# Substitutions in a minibinder against BolA

The target was the protein BolA from Pseudomonadota.

Target sequence: MNRGPIENKIINSLINSMNVSSLKVLNESFMHNVPKDSESHFKIVIVSNDFKNLSLIQRHKLVYKSLNNIMNNIHALSIQSFSDDEFALNPIILDSPECANKK

Starting binder sequence: SESDEKAVELYLYAKEVMFLSKDPEKSFKLIMKILDLLEEAMTSPDPMAKIREALAVFEELVAVAEKSLIKAGAPGDLKRVRELRAKGIALVNR

Computed backbone of the complex, before any changes:
């Protein structure tokens, strides 16, 4: 399945700036009255040791900072964040073909 | 703590306002200022002073969203943004 250019930029920006264990990026634009193939609304499910001991506010701030140079291209962003320990305790979030570890 | 819960709840209102806004560039800059202030509140000897500063920035975000929604002719979203403004004010003053 072909990802659009904004989705690819999100994936690359997060992987390049954070220690990502698992990443799911969903283009949810089709849920809105927008043109076909739009890339305006995204949901991110992200697992990272960088979130360990961080509050929700700190985690979301880190994600927004990692995406700073492309946020003008994104109309709406929903974030679900997990540390690796939280991810290990809740395996239901493992269903993502976009999972990638930066090595 | 009660102030930590208020900080999270205010952020969630601000996130919804940003989601509704039709001016993503200005809205993103303001959400980052809100996040900075709310993070500072968590370690401040006076957390509510920082949360009140964040409320002022939240009202700036609401104004940006309102202007963009009026221009776009989106009265339902405009009503929701105004409801979120009232919720944020009540939350901080509670």

All structures and binding effects described here were model predictions, and experiments might show something different.

## Tyr11Val and Glu39Trp

Together, Tyr11Val and Glu39Trp were predicted to diminish binding greatly. Tyr11, in the binder's first helix, had rested against the target's Leu56, His60 and Tyr64, hydrogen bonding to the last two. Glu39, in the second helix, had touched target Gln58 and formed a salt bridge with Lys61. Valine lacks tyrosine's reach and hydroxyl, and tryptophan has no charge, but the mutant could not be placed reliably, so its contacts were unknown.

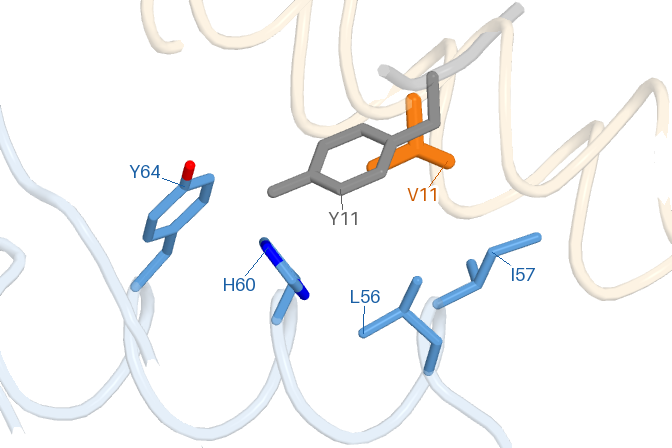
Tyr11Val near target Leu56, Ile57, His60 and Tyr64, with the old side chain gray, the new one orange and target residues blue. Dashes in these pictures mark polar contacts in a single prediction; the discussion ignores those that don't recur across predictions.

## Glu25Gln and Phe28Ser

Predicted binding fell with Glu25Gln and Phe28Ser, both in the second helix. Gln25 only grazed the target's Asn72, which glutamate had leaned against. Phe28 had covered target Tyr64 and Met71, whereas the small, polar serine reached only Met71. The binder's Tyr11 and Met32 also lost interactions with Tyr64, suggesting that uncovering this ring was costly.

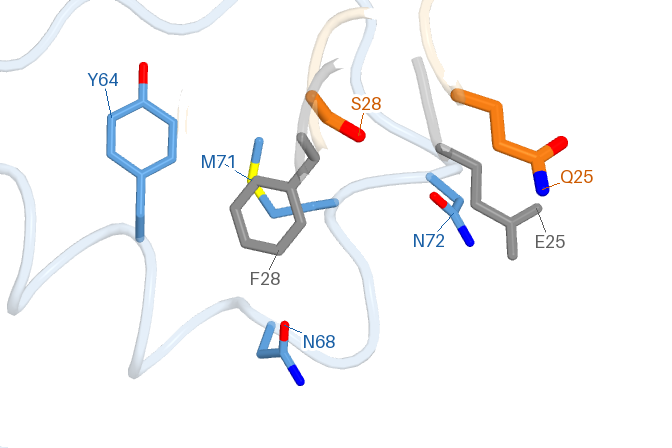
Phe28Ser and Glu25Gln with target Tyr64, Asn68, Met71 and Asn72.

## Met32Trp and Asp36Gln

The mutant carrying Met32Trp and Asp36Gln was predicted to diminish binding sharply. Tryptophan kept methionine's contact with the target's Tyr64 and added Lys61 and Lys65. However, neutral Gln36 gave up aspartate's salt bridge to Lys61, and binder Tyr11 lost its hydrogen bond to Tyr64. Either the missing charge or the added bulk could have been responsible.

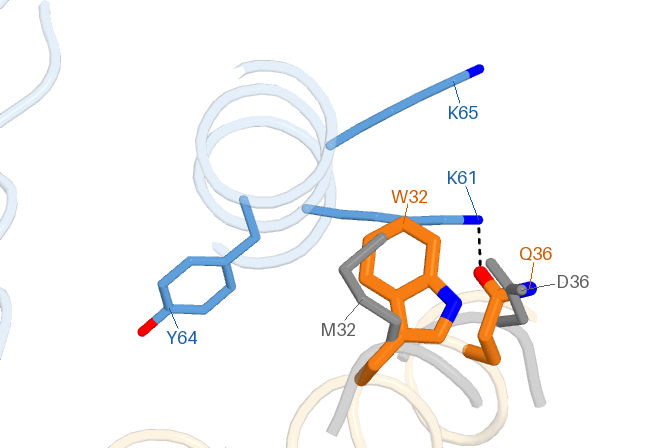
Met32Trp and Asp36Gln with target Lys61, Tyr64 and Lys65.

## Leu38Ile

On its own, Leu38Ile was predicted to diminish binding. Both side chains lay against the target's Ile57, so the contacts did not explain the loss. Isoleucine branches closer to the backbone and may have suited the binder's second helix less well.

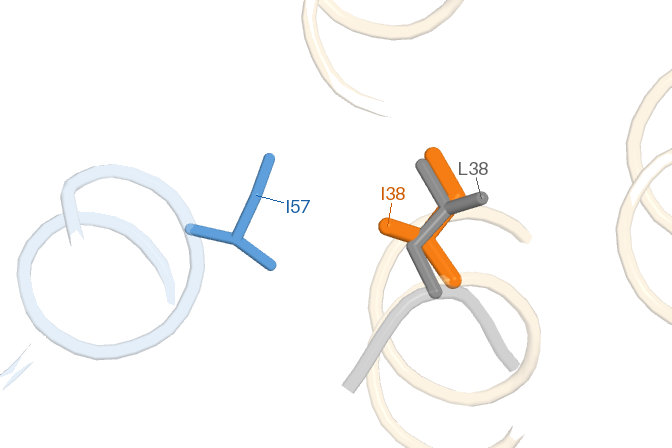
Leu38Ile beside target Ile57.

## Lys15Phe and Glu25Ile

Combining Lys15Phe with Glu25Ile lowered predicted binding. Lys15, in the first helix, had only brushed the target's His60 and Tyr64, while phenylalanine settled against Ser78 on a target strand. Ile25 lost the contact with Asn72. Both substitutions put hydrophobic groups near polar target residues, possibly a poor match.

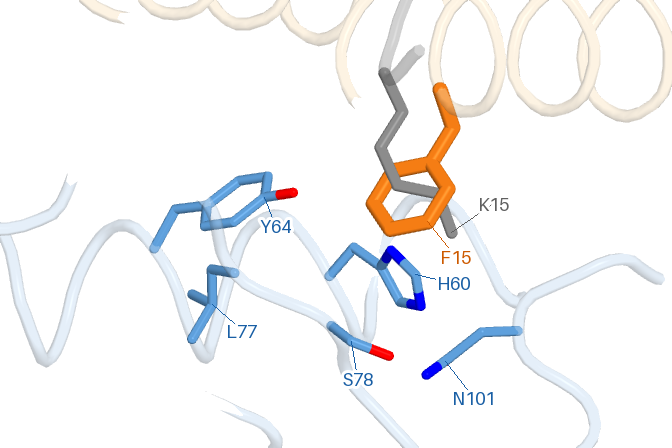
Lys15Phe with target His60, Tyr64, Leu77, Ser78 and Asn101.

## Phe19Gln and Met42Glu

Phe19Gln and Met42Glu were together predicted to boost binding. Phe19 had touched the target's His32, His41 and Ala76, of which glutamine kept only Ala76. At the other end of the interface, Glu42 traded methionine's packing against target Ser55 and Ile57 for a hydrogen bond to Ser55. Binder Val8 also reached Leu56. Polar groups may have suited these edges better, although neither substitution could be credited alone. This mutant became the parent sequence.

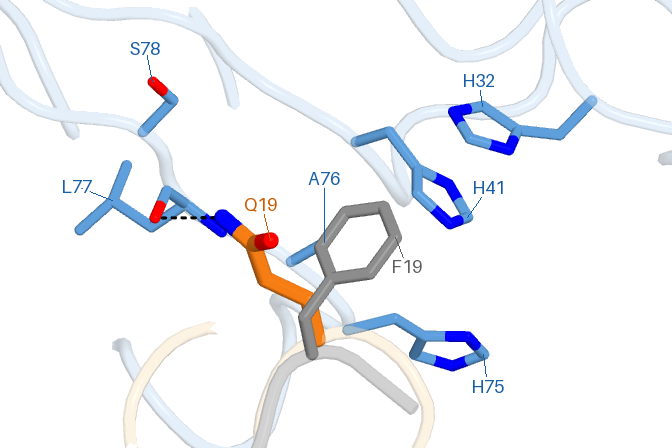
Phe19Gln with target His32, His41, His75, Ala76, Leu77 and Ser78.

## Met18Phe and Glu39Tyr

A large drop in predicted binding followed Met18Phe and Glu39Tyr. Binder residue 18 moved from the target's Tyr64 to Met71. Tyr39 lay against Gln58 and Lys61 but could not replace glutamate's salt bridge. The Val8 contact with target Leu56 and the Tyr11 hydrogen bond to Tyr64 also disappeared, so the larger rings may have disturbed the wider fit.

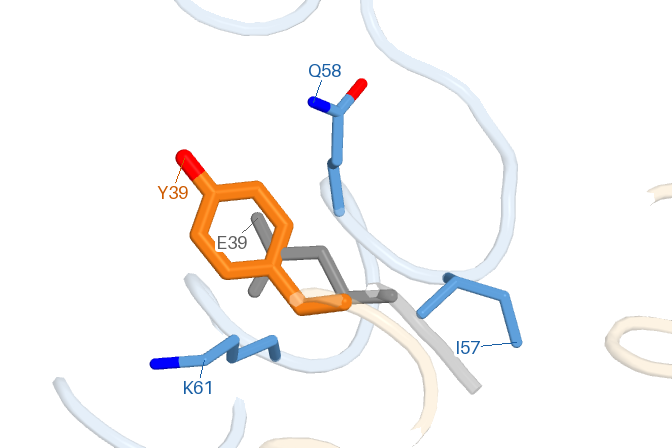
Glu39Tyr with target Ile57, Gln58 and Lys61.

## Phe28Leu and Glu39Gln

Phe28Leu with Glu39Gln was predicted to diminish binding. Leucine still met the target's Tyr64 and Met71 but lost Asn68, which Phe28 reached in this parent sequence. Gln39 replaced the salt bridge to Lys61 with a hydrogen bond. Binder Gln19 and Lys22 gained hydrogen bonds to target His41 and Asn33, respectively, while Tyr11 and Met18 lost interactions with Tyr64. The new bonds apparently could not offset the losses.

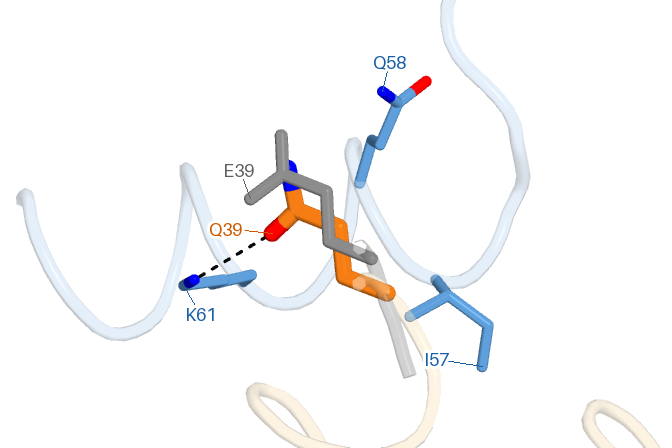
Glu39Gln with target Ile57, Gln58 and Lys61.

## Leu35Val and Glu42Ile

Modelled binding weakened with Leu35Val and Glu42Ile. Leu35 had spanned Ile57, Lys61 and Tyr64 along a target helix, but the shorter valine reached only Lys61. Ile42 could not keep the hydrogen bond to Ser55 and only skimmed that residue and Gln58. Binder Glu39 gained packing against Lys61, while Val8 lost Leu56. Either substitution could have caused the decline.

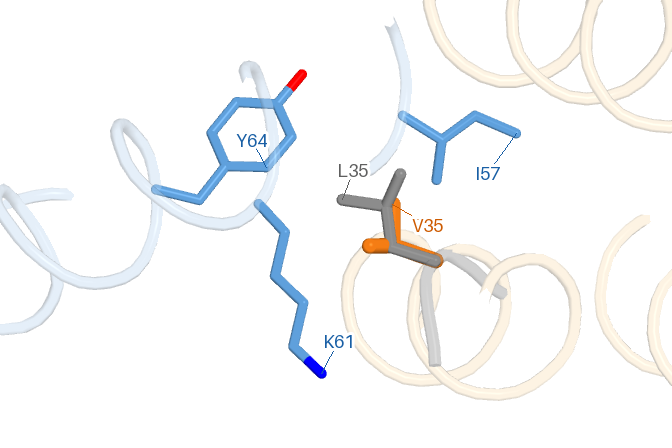
Leu35Val with target Ile57, Lys61 and Tyr64.

## Pro24Lys

The single substitution Pro24Lys was predicted to boost binding. Near the start of the binder's second helix, proline had touched the target's His75, whereas lysine lay against Asn72. Elsewhere, binder Lys15 gained a hydrogen bond to the backbone of Leu77, the Gln19 backbone bonded to His75, and Met32 reached Lys65. Removing the rigid proline may have let the binder settle against the target's loop and strand. This mutant became the parent sequence.

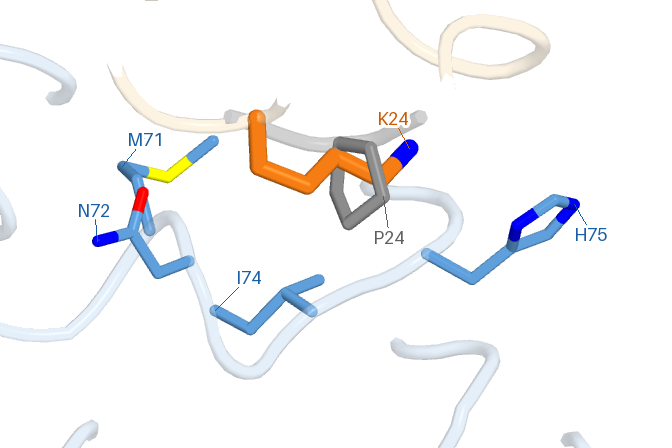
Pro24Lys with target Met71, Asn72, Ile74 and His75.

## Leu20Ala and Ile31Phe

Predicted binding rose with Leu20Ala and Ile31Phe. Neither side chain at binder position 20 made a lasting target contact. In the second helix, Ile31 had hardly reached the target's Tyr64, while the larger phenylalanine rested against it. This aromatic contact was a plausible source of the gain, though it was not isolated. The gain came despite binder Tyr11 losing its Ile57 contact and its hydrogen bond to Tyr64, and Met32 losing Lys65. Both substitutions entered the parent sequence.

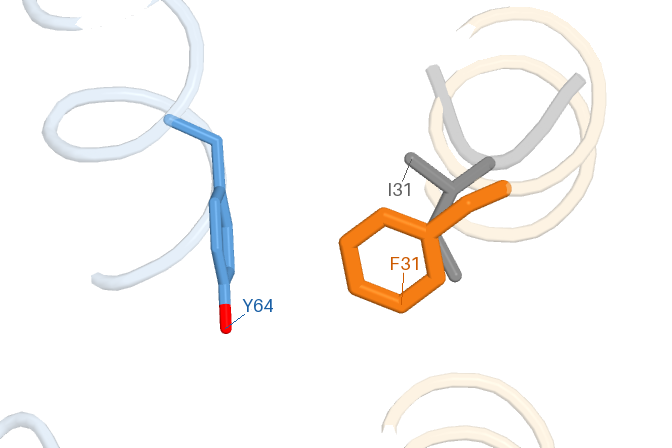
Ile31Phe beside target Tyr64.

## Glu25Gly

Glu25Gly left predicted binding about the same and was not kept. Glutamate by now only grazed the target's Asn72, as did glycine, suggesting that this side chain contributed little.

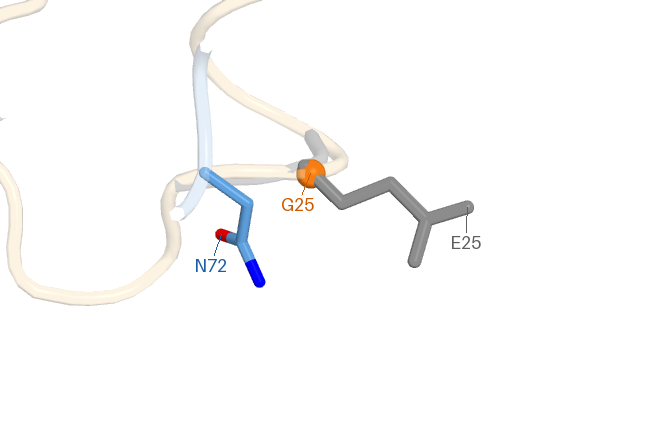
Glu25Gly beside target Asn72.

## Gln19Glu

Gln19Glu made little difference to predicted binding and was not adopted. Both residues lay against the target's His75 and Ala76, bonded to His75 through their own backbone, and hydrogen bonded to the backbone of Leu77. Binder Leu35 lost its Tyr64 contact. The similar length of the two side chains seemed to matter more than their charge.

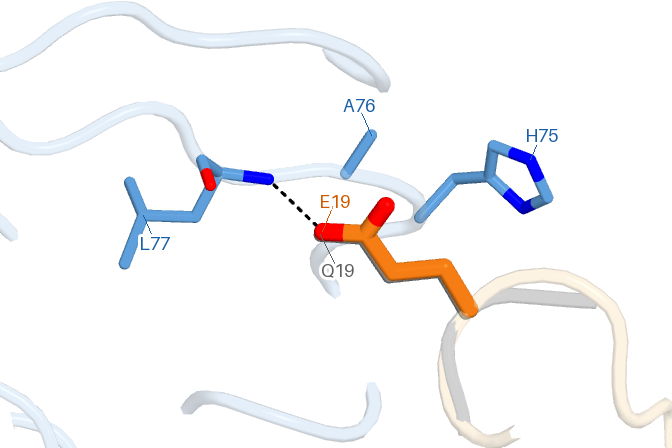
Gln19Glu with target His75, Ala76 and Leu77.

## Ala7Val

With Ala7Val, predicted binding stayed roughly level, and the parent sequence was retained. Valine, in the first helix, pressed against the target's Ile57, which alanine had scarcely reached. Binder Tyr11 and Glu42 also gained Ile57 contacts and Glu39 hydrogen bonded to Gln58, but Leu38 lost Ile57. The changes may have offset one another.

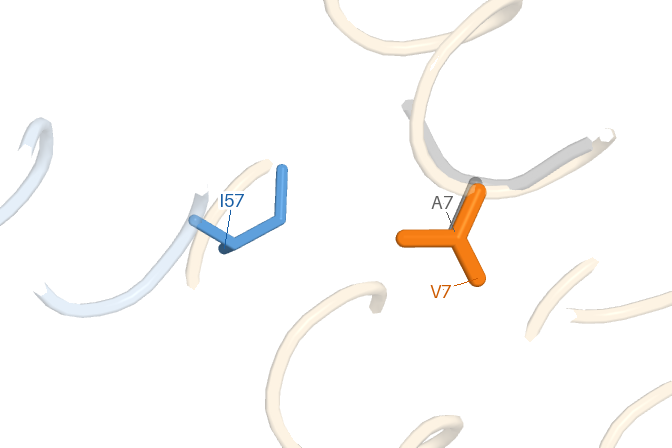
Ala7Val beside target Ile57.

## Glu25Lys

The charge reversal Glu25Lys was predicted to leave binding essentially unchanged and was not carried forward. Lysine, like glutamate, only brushed the target's Asn72. This tolerance hinted that the earlier losses involving position 25 arose from the accompanying substitutions, though the parent sequence had differed then.

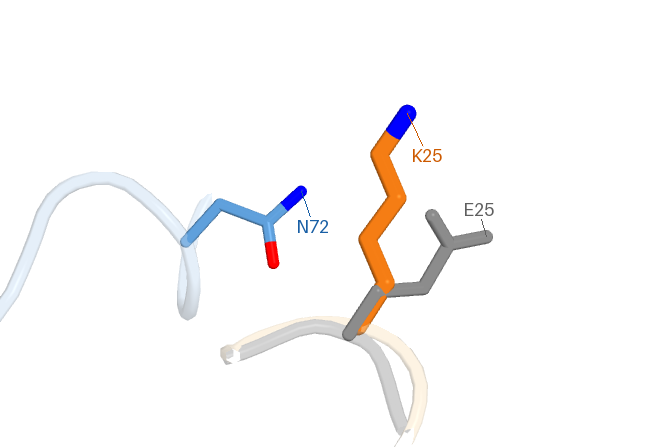
Glu25Lys beside target Asn72.

## Gln19Asn and Phe28Ile

Gln19Asn paired with Phe28Ile was predicted to diminish binding. The shorter asparagine kept the backbone bond to the target's His75 and the Ala76 contact, but lost its packing against His75 and its bond to Leu77. Ile28 held Met71 and gained Asn72 while losing Tyr64 and Asn68. Binder Glu39 gained packing against Lys61. Reduced reach at either substituted position could explain the result.

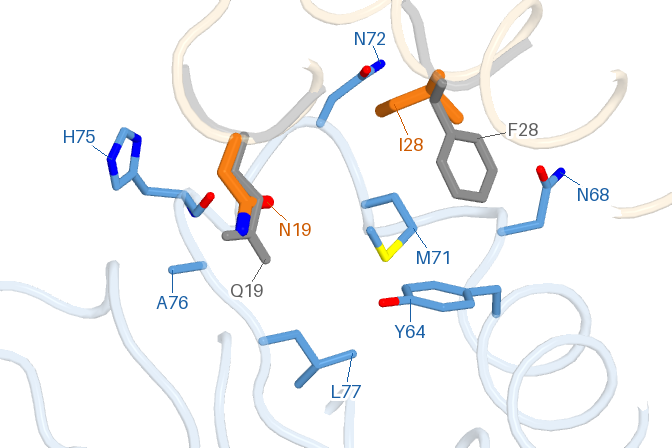
Gln19Asn and Phe28Ile with target Tyr64, Asn68, Met71, Asn72, His75, Ala76 and Leu77.

## The final design

The best design carried Phe19Gln, Leu20Ala, Pro24Lys, Ile31Phe and Met42Glu. It was predicted to bind far better than the starting binder, with a confidently modelled interface.

Final binder sequence: SESDEKAVELYLYAKEVMQASKDKEKSFKLFMKILDLLEEAETSPDPMAKIREALAVFEELVAVAEKSLIKAGAPGDLKRVRELRAKGIALVNR

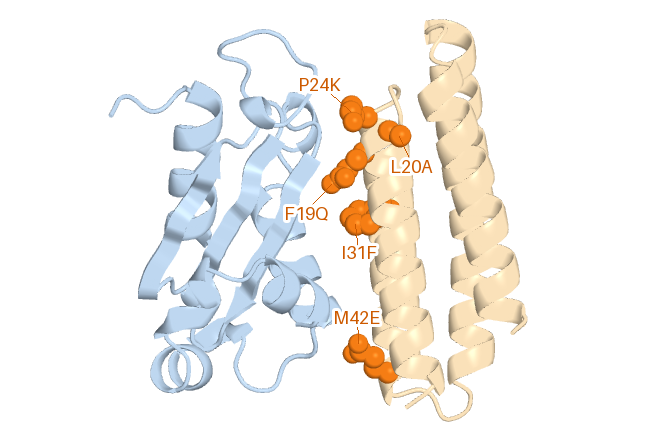
The final complex, with the target pale blue, the binder pale orange and side chains that differ from the start as orange spheres.

## What the predictions favored against BolA

The predictions favored large hydrophobic side chains around the target's Tyr64, supplied by binder Tyr11, Phe28, Phe31, Met32 and Leu35. Tyr11 also hydrogen bonded to His60, while its bond to Tyr64 was dispensable. Against target Ile57, leucine was preferred to isoleucine at binder position 38. The acidic Asp36 and Glu39 both paired with target Lys61.

At the edges, the favored design was polar. Binder Lys15 and Gln19 bonded to the backbone of target Leu77, with glutamate equally acceptable at 19. Lysine was preferred to proline at 24, beside Asn72, and Glu42 bonded to Ser55. Position 25 tolerated glycine or lysine, and position 7 tolerated valine.

The predictions argued against shrinking binder residues 11, 28 or 35, shortening residue 19 to asparagine, or removing the charge at 36 or 39. Each of these changes came with a second substitution, so those warnings were less certain than the single-substitution results.